# Reshaping an antibody interface against a DUF1971 protein

The target is a DUF1971 domain-containing protein from Alphaproteobacteria, and the sequence used here may be just one domain of it.

Target sequence: MSDPDIQVSRAQPYRSTPIFDENSLPVALRERHDTKPGVWGLIRVLEGRLKLTILDPLYEAILEPDRPGVVIPQQPHFVTPIGAMKMQVDFYKEPPSTEP

The binder is an antibody Fv, made of the variable domains of a heavy chain (HC) and a light chain (LC).

Starting design: VH: QVQLQESGPGLVKPSETLSLTCSVSGASISDDYWIWIRQPAGKGLEWIGRFGSPDNIKYNPSLRSRVTMSVDTSKNQFSLKLTSVTAADTAVYYCARSEDPDQGTMIADYWGQGTLVTVSS VL: DIQMTQSPATLSASVGDRVSITCRASQSVGGMLAWYQQKPGKAPKLLIYKASTLQSGVPSRFSGSGSGSEFTLTISSLQPDDFAIYYCQQNWDAPYTFGQGTKVEIK

Computed backbone of the complex, before any changes:
């Protein structure tokens, strides 16, 4: 094939959580936790709002359907629902793309 | 292949400290969550605690005042100390691994063979 | 602490039978429930996690269902290797408590 078109692969998640809402999000995710070495998390909000807290250095971000959060390997964090919401985490073995 | 093996004294006197070590092969102790679980003879399972990192440890509240878990990365070992033991602490003690990509499942997917600790009454 | 109650305590069955074990939580645990099998003198073995996800290497005759506070483990056609004690465990909030166990024995 002599066609110059080359498709650039996007990172693909190797695992995802169930979709959680403000009633089903487990306590372990609402408390300090981290990912394994070499594992990135992409926190996607499907509906509503979710607060992401990064613990070192401490800062907070409000996540929304158009504003996902990224946690780097072993980064301590937790999430807090802000009212009704739905969310899901995708896990990657390389840095994820945040573009839709 | 991940393998876990518990070791430590099989007999501990009342009021003393129970100390156990879990030796891990086939994986790095720093990579996953590590769990202690115990089972008195002929009885059910009791979750003792889990270790993720030095600042990410959870203990069963019923044991929290007496239990400490720690890791020695140079030896690839995970340890349990339980102070002030009584006959109620007699049980088979298991170490276990939680492969936690889901951040909240905390399942024990690999177990050691278990070691019996008897506290003489 | 979340209390996990299994029923029945003992289940007598024959090879080929369809058997079910129920696990009830004292409050909702969402879908965060695991099932383990334990044979005498051996460590427990993970069968199912997240209520219905089969662990790799576990025979397809095992299945799990339920959500919230009531869950069921089903063995569709009991085999000789399945006579054991079964435990549920909630993974919603620490301490990650277990049910008291269900012994499946030969009728």
């Amino acid at each position: 094939m002599s066609d110059p078109d080359i498709q650039v692969s996007r990172a693909q998640p190797y695992r995802s959580t169930p979709i959680f809402d403000e009633n089903s999000l487990p306590v372990a995710l609402r408390e300090r936790h981290d990912t394994k070495p070499g594992v990135w998390g992409l926190i996607r909000v499907l509906e509503g709002r979710l607060k992401l807290t990064i613990l070192d250095p401490l800062y907070e971000a409000i996540l929304e359907p158009d504003r996902p959060g990224v946690v780097i390997p072993q980064q301590p964090h937790f999430v807090t629902p802000i009212g009704a919401m739905k969310m899901q985490v995708d896990f990657y073995k390389e840095p994820p793309s945040t573009e839709p | 292949q991940v393998q876990l093996q518990e070791s430590g004294p099989g007999l501990v006197k009342p009021s003393e400290t129970l100390s156990l070590t879990c030796s891990v092969s086939g994986a790095s102790i720093s990579d996953d969550y590590w769990i202690w679980i115990r089972q008195p003879a002929g009885k059910g399972l009791e979750w003792i605690g889990r270790f993720g990192s030095p600042d990410n440890i959870k203990y069963n509240p019923s044991l929290r005042s007496r239990v400490t878990m720690s890791v020695d990365t140079s030896k690839n070992q995970f340890s349990l100390k339980l102070t002030s033991v009584t006959a109620a602490d007699t049980a088979v003690y298991y170490c276990a691994r939680s492969e936690d990509p889901d951040q909240g499942t905390m399942i024990a997917d690999y177990w050691g063979q278990g070691t019996l600790v008897t506290v003489s009454s | 602490d979340i209390q996990m109650t299994q029923s029945p305590a003992t289940l007598s069955a024959s090879v080929g039978d369809r058997v079910s074990i129920t696990c009830r939580a004292s409050q909702s645990v969402g879908g965060m429930l695991a099932w383990y099998q334990q044979k005498p003198g051996k460590a427990p073995k993970l069968l199912i996690y997240k209520a219905s996800t089969l662990q790799s290497g576990v025979p397809s005759r095992f299945s799990g269902s339920g959500s919230g506070s009531e869950f069921t483990l089903t063995i569709s056609s009991l085999q000789p290797d399945d006579f054991a004690i079964y435990y549920c465990q909630q993974n919603w909030d620490a301490p990650y408590t277990f049910g008291q166990g269900t012994k499946v024995e030969i009728k």

The site on the target runs from a strand carrying R15, through a loop and a short helix at V27 to L29, into a loop rich in charged residues: E31, R32, H33, D34, T35 and K36. Target F91 joins the site from another strand.

Antibody residues carry an HC or LC prefix and are numbered sequentially along each chain, not by a standard antibody scheme. Each round makes one mutation in the template, the best design so far, and is judged against it. All structures and effects on binding are computed, and none has been measured.

## HC CDR1 and CDR2 beside target D34

Round 1 tests HC Y33R, and predicted affinity increases greatly. The tyrosine only grazes target D34. Arginine forms a salt bridge with that aspartate, hydrogen bonds to its backbone and lies against target K36. HC N56 also gains a hydrogen bond to the backbone of target R32. A long, positive side chain probably suits this spot because it can reach both the charge and the backbone of the acidic residue. The mutant becomes the template.

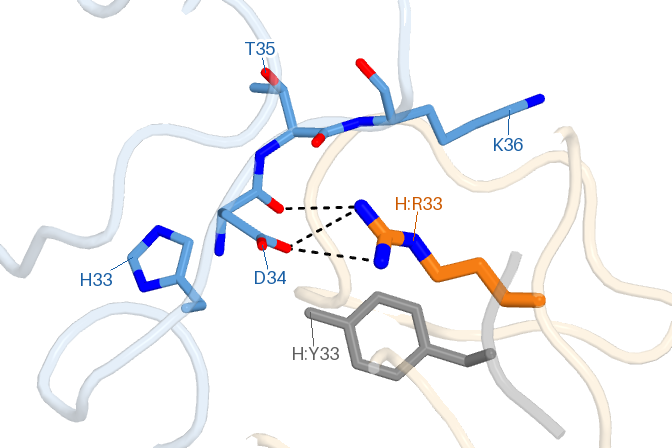
HC Y33R beside target H33, D34, T35 and K36, with the old side chain in gray, the new one in orange and target residues in blue. In every panel, a dashed line is a polar contact in that particular model; the text follows the consensus of the predictions, so the two can differ.

In round 2, HC S53N is predicted to bind far worse. The serine makes only marginal contact with target D34, and the asparagine variant cannot be placed on the target with confidence. There may be little room for a larger side chain, but without a reliable complex this remains a guess. The serine stays.

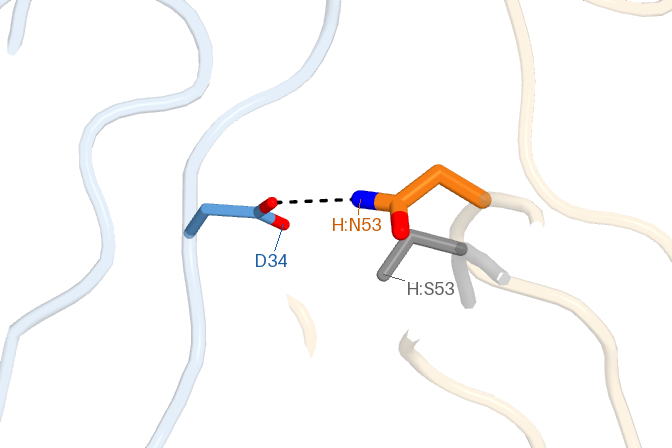
HC S53N near target D34.

## HC CDR3 between target R15, L29 and K36

Round 3 brings HC E99D, which is predicted to strengthen binding. The glutamate forms a salt bridge with target R15 and has hydrogen bonds involving backbone atoms with R15 and K36. Aspartate keeps the R15 interactions and trades the K36 hydrogen bond for a salt bridge. Being one methylene shorter, it may hold the same charge in a better position between these basic residues. The gain comes even though LC D93 now lies near the like charge of target E31. The template now carries HC Y33R+E99D.

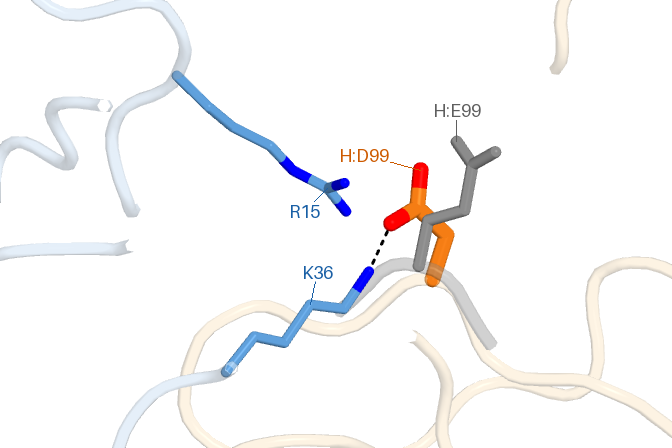
HC E99D with target R15 and K36.

With HC P101Q in round 4, predicted affinity decreases sharply. The proline rests against target R15 and F91 and makes a backbone-to-backbone hydrogen bond with K36. Glutamine touches and hydrogen bonds to R15, but gives up the other interactions. HC Q103 moves onto target F91, while HC R33, D55 and D99 each lose a contact. Proline restricts backbone motion, so these scattered losses suggest that it holds the loop in a useful shape. The mutation is dropped.

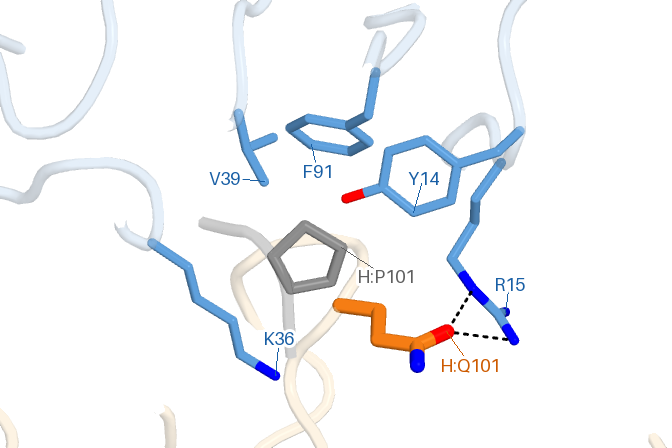
HC P101Q with target R15, K36 and F91.

Round 5 tries HC T105I, and the design is predicted to bind worse. Threonine has no lasting contact with the target, whereas isoleucine reaches target L29. That looks like a sensible hydrophobic pairing, but HC D102 loses its own contact with L29, and HC Q103 changes how it hydrogen bonds to the backbone of target D34. The new contact seems to come at the neighbors' expense, and the template keeps threonine.

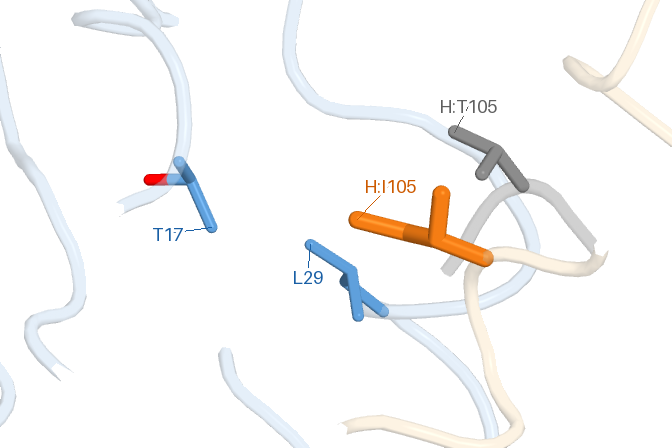
HC T105I with target T17 and L29.

HC P101G, in round 6, is predicted to be severely damaging. Glycine barely reaches target R15 and F91, and the backbone hydrogen bond with K36 disappears. HC Q103 again shifts onto F91, and HC D55, D99 and D102 lose contacts. Since both a longer side chain and no side chain fare badly, the likely requirement is proline's compact ring and constrained backbone. The proline stays.

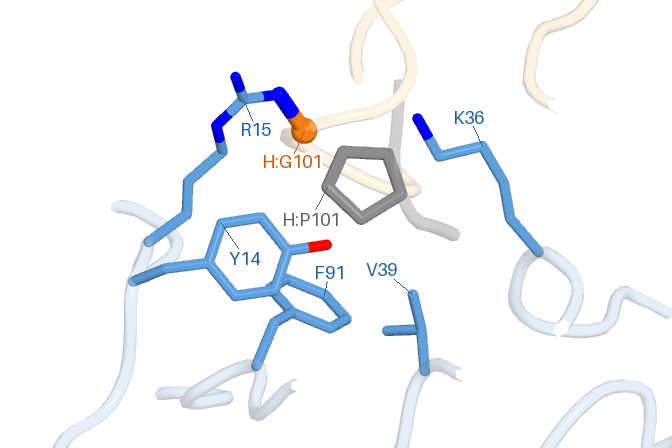
HC P101G with target R15, K36 and F91.

## The CDR2 loops at target R32 and P18

Round 7 tests HC D55H and leaves predicted affinity about the same. The aspartate's salt bridge with target R32 gives way to a glancing histidine contact. The bridge apparently adds little, as can happen when water solvates two charges nearly as well as they pair with each other. With no gain, the template is unchanged.

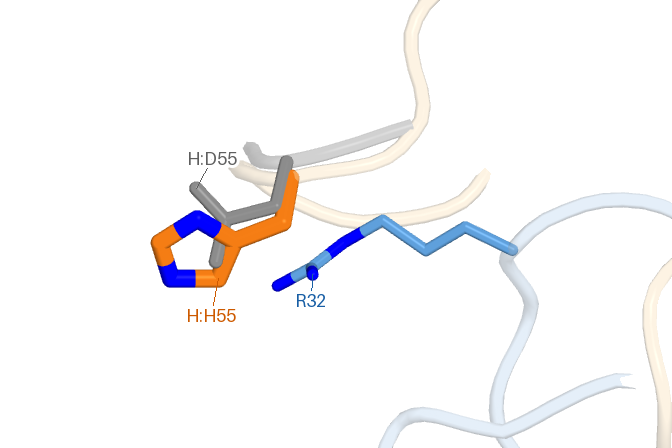
HC D55H beside target R32.

In round 8, LC K50F is predicted to be tolerated, with no real change in binding. Both side chains lie against target P18, which the hydrocarbon stem of lysine may cover about as well as an aromatic ring does. Elsewhere, HC D31 loses a backbone hydrogen bond with target K36, and LC D93 is no longer close to target E31. Lysine is retained.

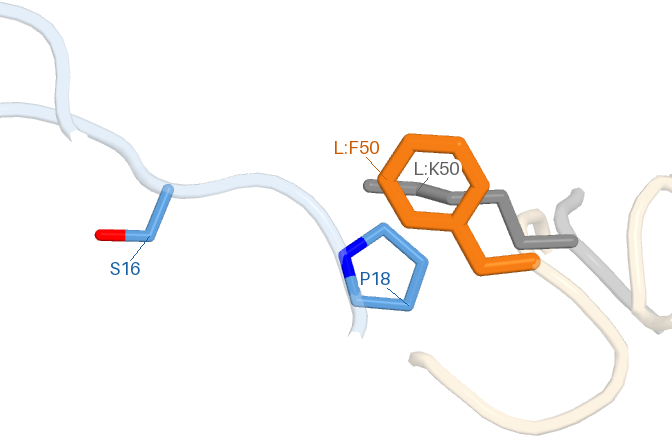
LC K50F with target S16 and P18.

## HC CDR1 and CDR3 along the target's helix and charged loop

Round 9 makes HC R33S, which is predicted to weaken binding. Serine has no steady contact with the target, so the arginine's interactions with D34 and K36 are gone. The surroundings adjust: HC N56 hydrogen bonds to target D34, and HC D55 and Q103 find new backbone hydrogen bonds, while HC D31, D55 and Q103 lose earlier contacts. These substitutes apparently cannot make up for the arginine, which stays.

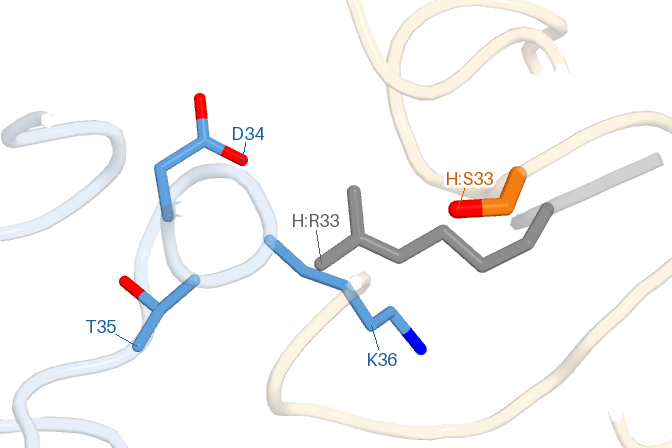
HC R33S with target D34, T35 and K36.

For HC D99G in round 10, predicted affinity falls steeply. Glycine removes the carboxylate that pairs with target R15 and K36, and no trustworthy model of the complex emerges. Lost charge pairing and a looser loop are plausible causes, though neither can be checked against a structure. The aspartate is kept.

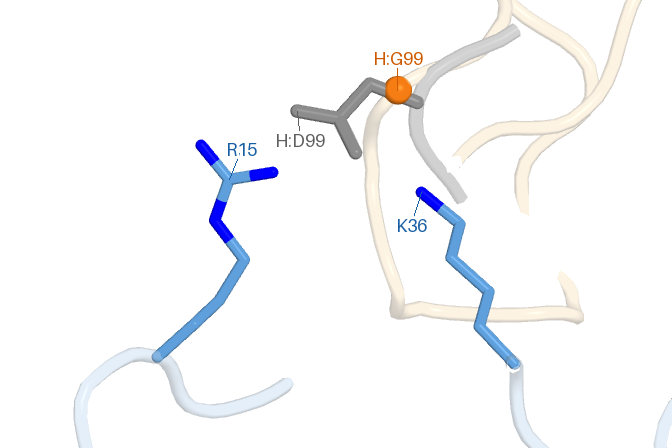
HC D99G near target R15 and K36.

Round 11 introduces HC G104S, with little effect on predicted binding. Glycine skims target P26, A28 and L29. Serine settles against L29, but HC D102 loses its contact there, so one contact seems simply to replace another. The template keeps glycine.

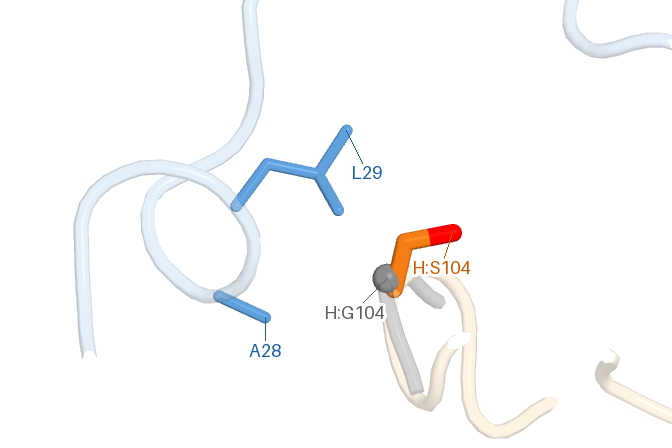
HC G104S with target A28 and L29.

In round 12, HC R33W is predicted to bind much worse. Tryptophan still lies against target K36, but makes neither the salt bridge nor the backbone hydrogen bond with D34. HC N56 picks up a hydrogen bond to D34, while HC D31, D55 and D102 lose contacts. Tyrosine, serine and tryptophan all trail arginine, which points to charge and reach as the useful properties. Tryptophan's rigid bulk may also disturb its neighbors. The mutation is set aside.

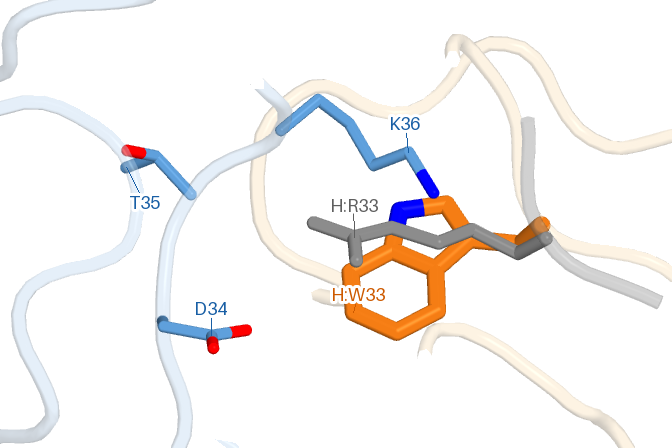
HC R33W with target D34, T35 and K36.

## LC CDR3 at target S24 to V27

Round 13 tests LC W92F, and predicted affinity increases. Tryptophan spreads across target N23, S24, L25, P26 and V27. Phenylalanine touches only S24, P26 and V27, and keeps the backbone-to-backbone hydrogen bond with V27. LC D93 also ceases to sit near target E31. The smaller ring may fit more comfortably, and relief of the repulsion may help, although the same relief brought no net gain in round 8. The contacts alone do not settle the cause. The template becomes HC Y33R+E99D with LC W92F.

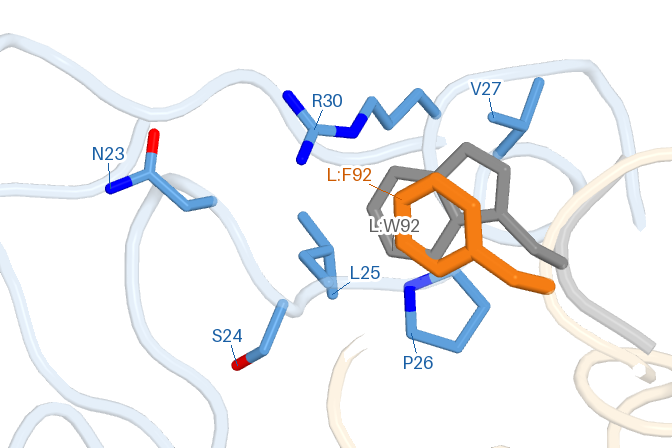
LC W92F with target N23, S24, L25, P26 and V27.

## The CDR3 loops at target D34, R15 and V27

HC Q103R, in round 14, is predicted to weaken binding greatly. Glutamine hydrogen bonds to target D34, including its backbone. Arginine forms a salt bridge with D34, hydrogen bonds to the backbone of D34 and T35, and lies along D34 to K36. HC P101 and D102 gain contacts too. However, HC R33 loses its hydrogen bond to the D34 backbone and its packing against K36, and HC D102 leaves target L29. The new arginine probably competes with HC R33 for the same patch, so a well-connected side chain can still harm the interface as a whole. Glutamine stays.

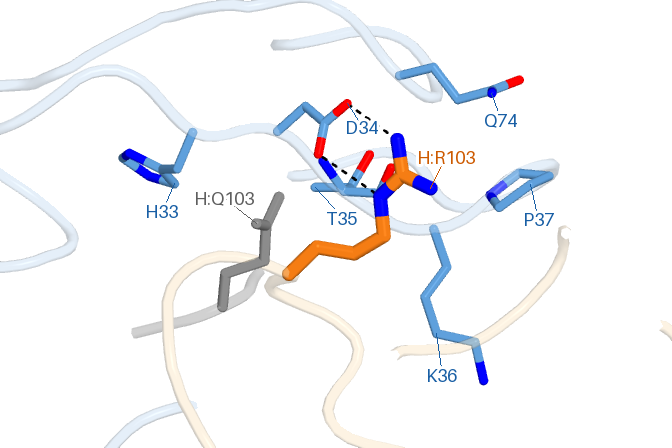
HC Q103R with target H33, D34, T35 and K36.

Round 15 tries HC D99K, and predicted affinity decreases by a wide margin. In the current template, the aspartate has a salt bridge with target R15 and backbone hydrogen bonds with R15 and K36. Lysine keeps those hydrogen bonds and packs against R15, but puts a positive charge beside it. HC R33 shifts its backbone hydrogen bond from target D34 to T35, HC D102 leaves L29, and LC K50 gains a hydrogen bond to the S16 backbone. Replacing attraction with repulsion is the likeliest cause, and the mutation is not kept.

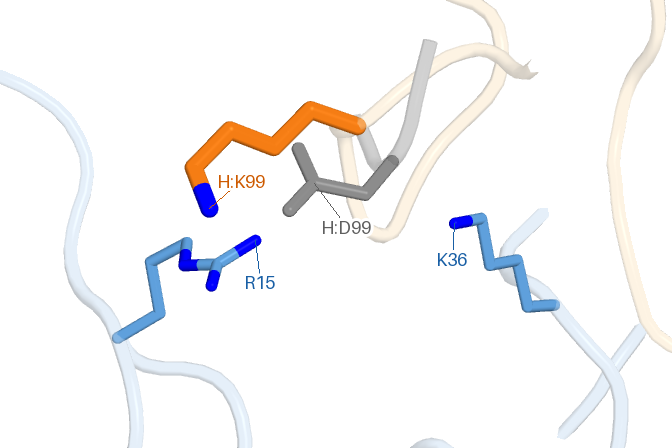
HC D99K with target R15 and K36.

In round 16, LC D93H is predicted to bind about as well as the template. Both residues rest against target V27, and no other contact changes. The valine has no charge to pair with, which may explain the indifference to this swap. The template keeps aspartate.

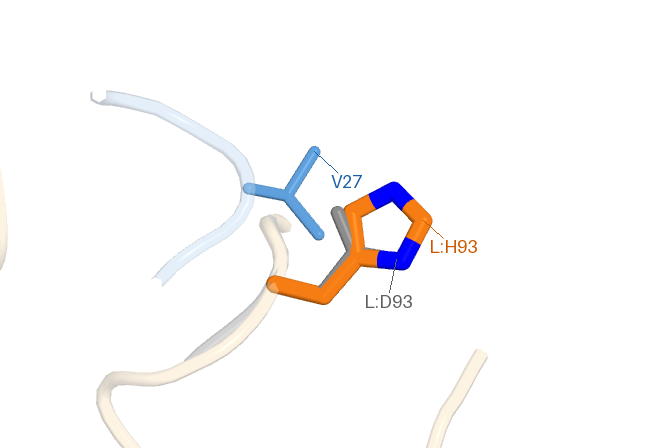
LC D93H beside target V27.

Round 17 applies HC D99G to the template that now includes LC W92F, and the mutation is predicted to be highly damaging. This time the complex can be modeled. Glycine retains a backbone hydrogen bond with target R15, but loses the salt bridge and the hydrogen bond with K36. HC N56 and D102 also lose their contacts with target R32 and L29, respectively. Together with the lysine result, this suggests that backbone contacts are not enough and that the position needs a negative charge. The aspartate remains.

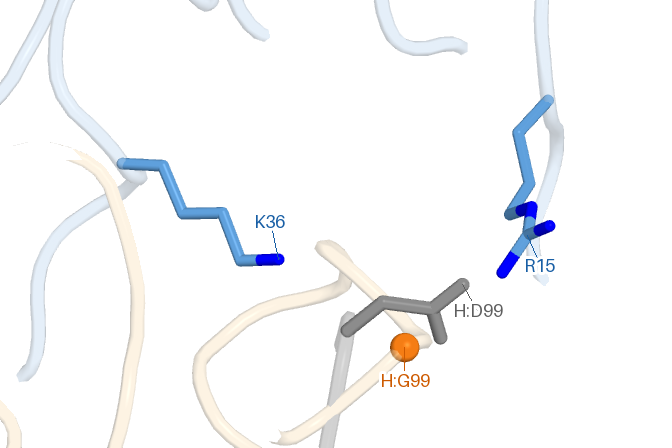
HC D99G with target R15 and K36.

## The whole interface

The best design is the template from round 13, combining HC Y33R+E99D with LC W92F. It is predicted to bind far better than the starting antibody, and its interface is modeled with confidence.

Final design: VH: QVQLQESGPGLVKPSETLSLTCSVSGASISDDRWIWIRQPAGKGLEWIGRFGSPDNIKYNPSLRSRVTMSVDTSKNQFSLKLTSVTAADTAVYYCARSDDPDQGTMIADYWGQGTLVTVSS VL: DIQMTQSPATLSASVGDRVSITCRASQSVGGMLAWYQQKPGKAPKLLIYKASTLQSGVPSRFSGSGSGSEFTLTISSLQPDDFAIYYCQQNFDAPYTFGQGTKVEIK

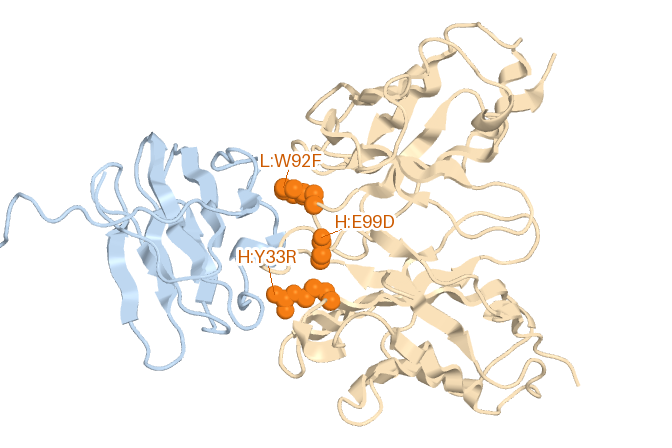
The whole final complex, with the target in pale blue, the antibody in pale orange and the side chains that differ from the start as orange spheres.

The predictions favor matching charges at two places: arginine at HC 33 for target D34, and an acid at HC 99 for target R15, with aspartate preferred to glutamate. They also favor proline at HC 101 against target R15 and F91, neutral glutamine over arginine at HC 103, and serine over asparagine at HC 53. At LC 92, phenylalanine is preferred to tryptophan against target S24, P26 and V27.

HC 55, HC 104, LC 50 and LC 93 each accept the one alternative tried, without predicted benefit. The salt bridges from HC D32 to target K36 and from HC K58 to target E31, and the packing of LC M32 on target F20 and P26, appear in both the starting and final models, but no round tests their importance.

The predictions argue against removing or reversing the charge at HC 99, replacing HC R33 with a small or aromatic residue, and giving up HC P101. They also discourage bulkier side chains that gain contacts by displacing their neighbors, such as isoleucine at HC 105 or another arginine crowding target D34.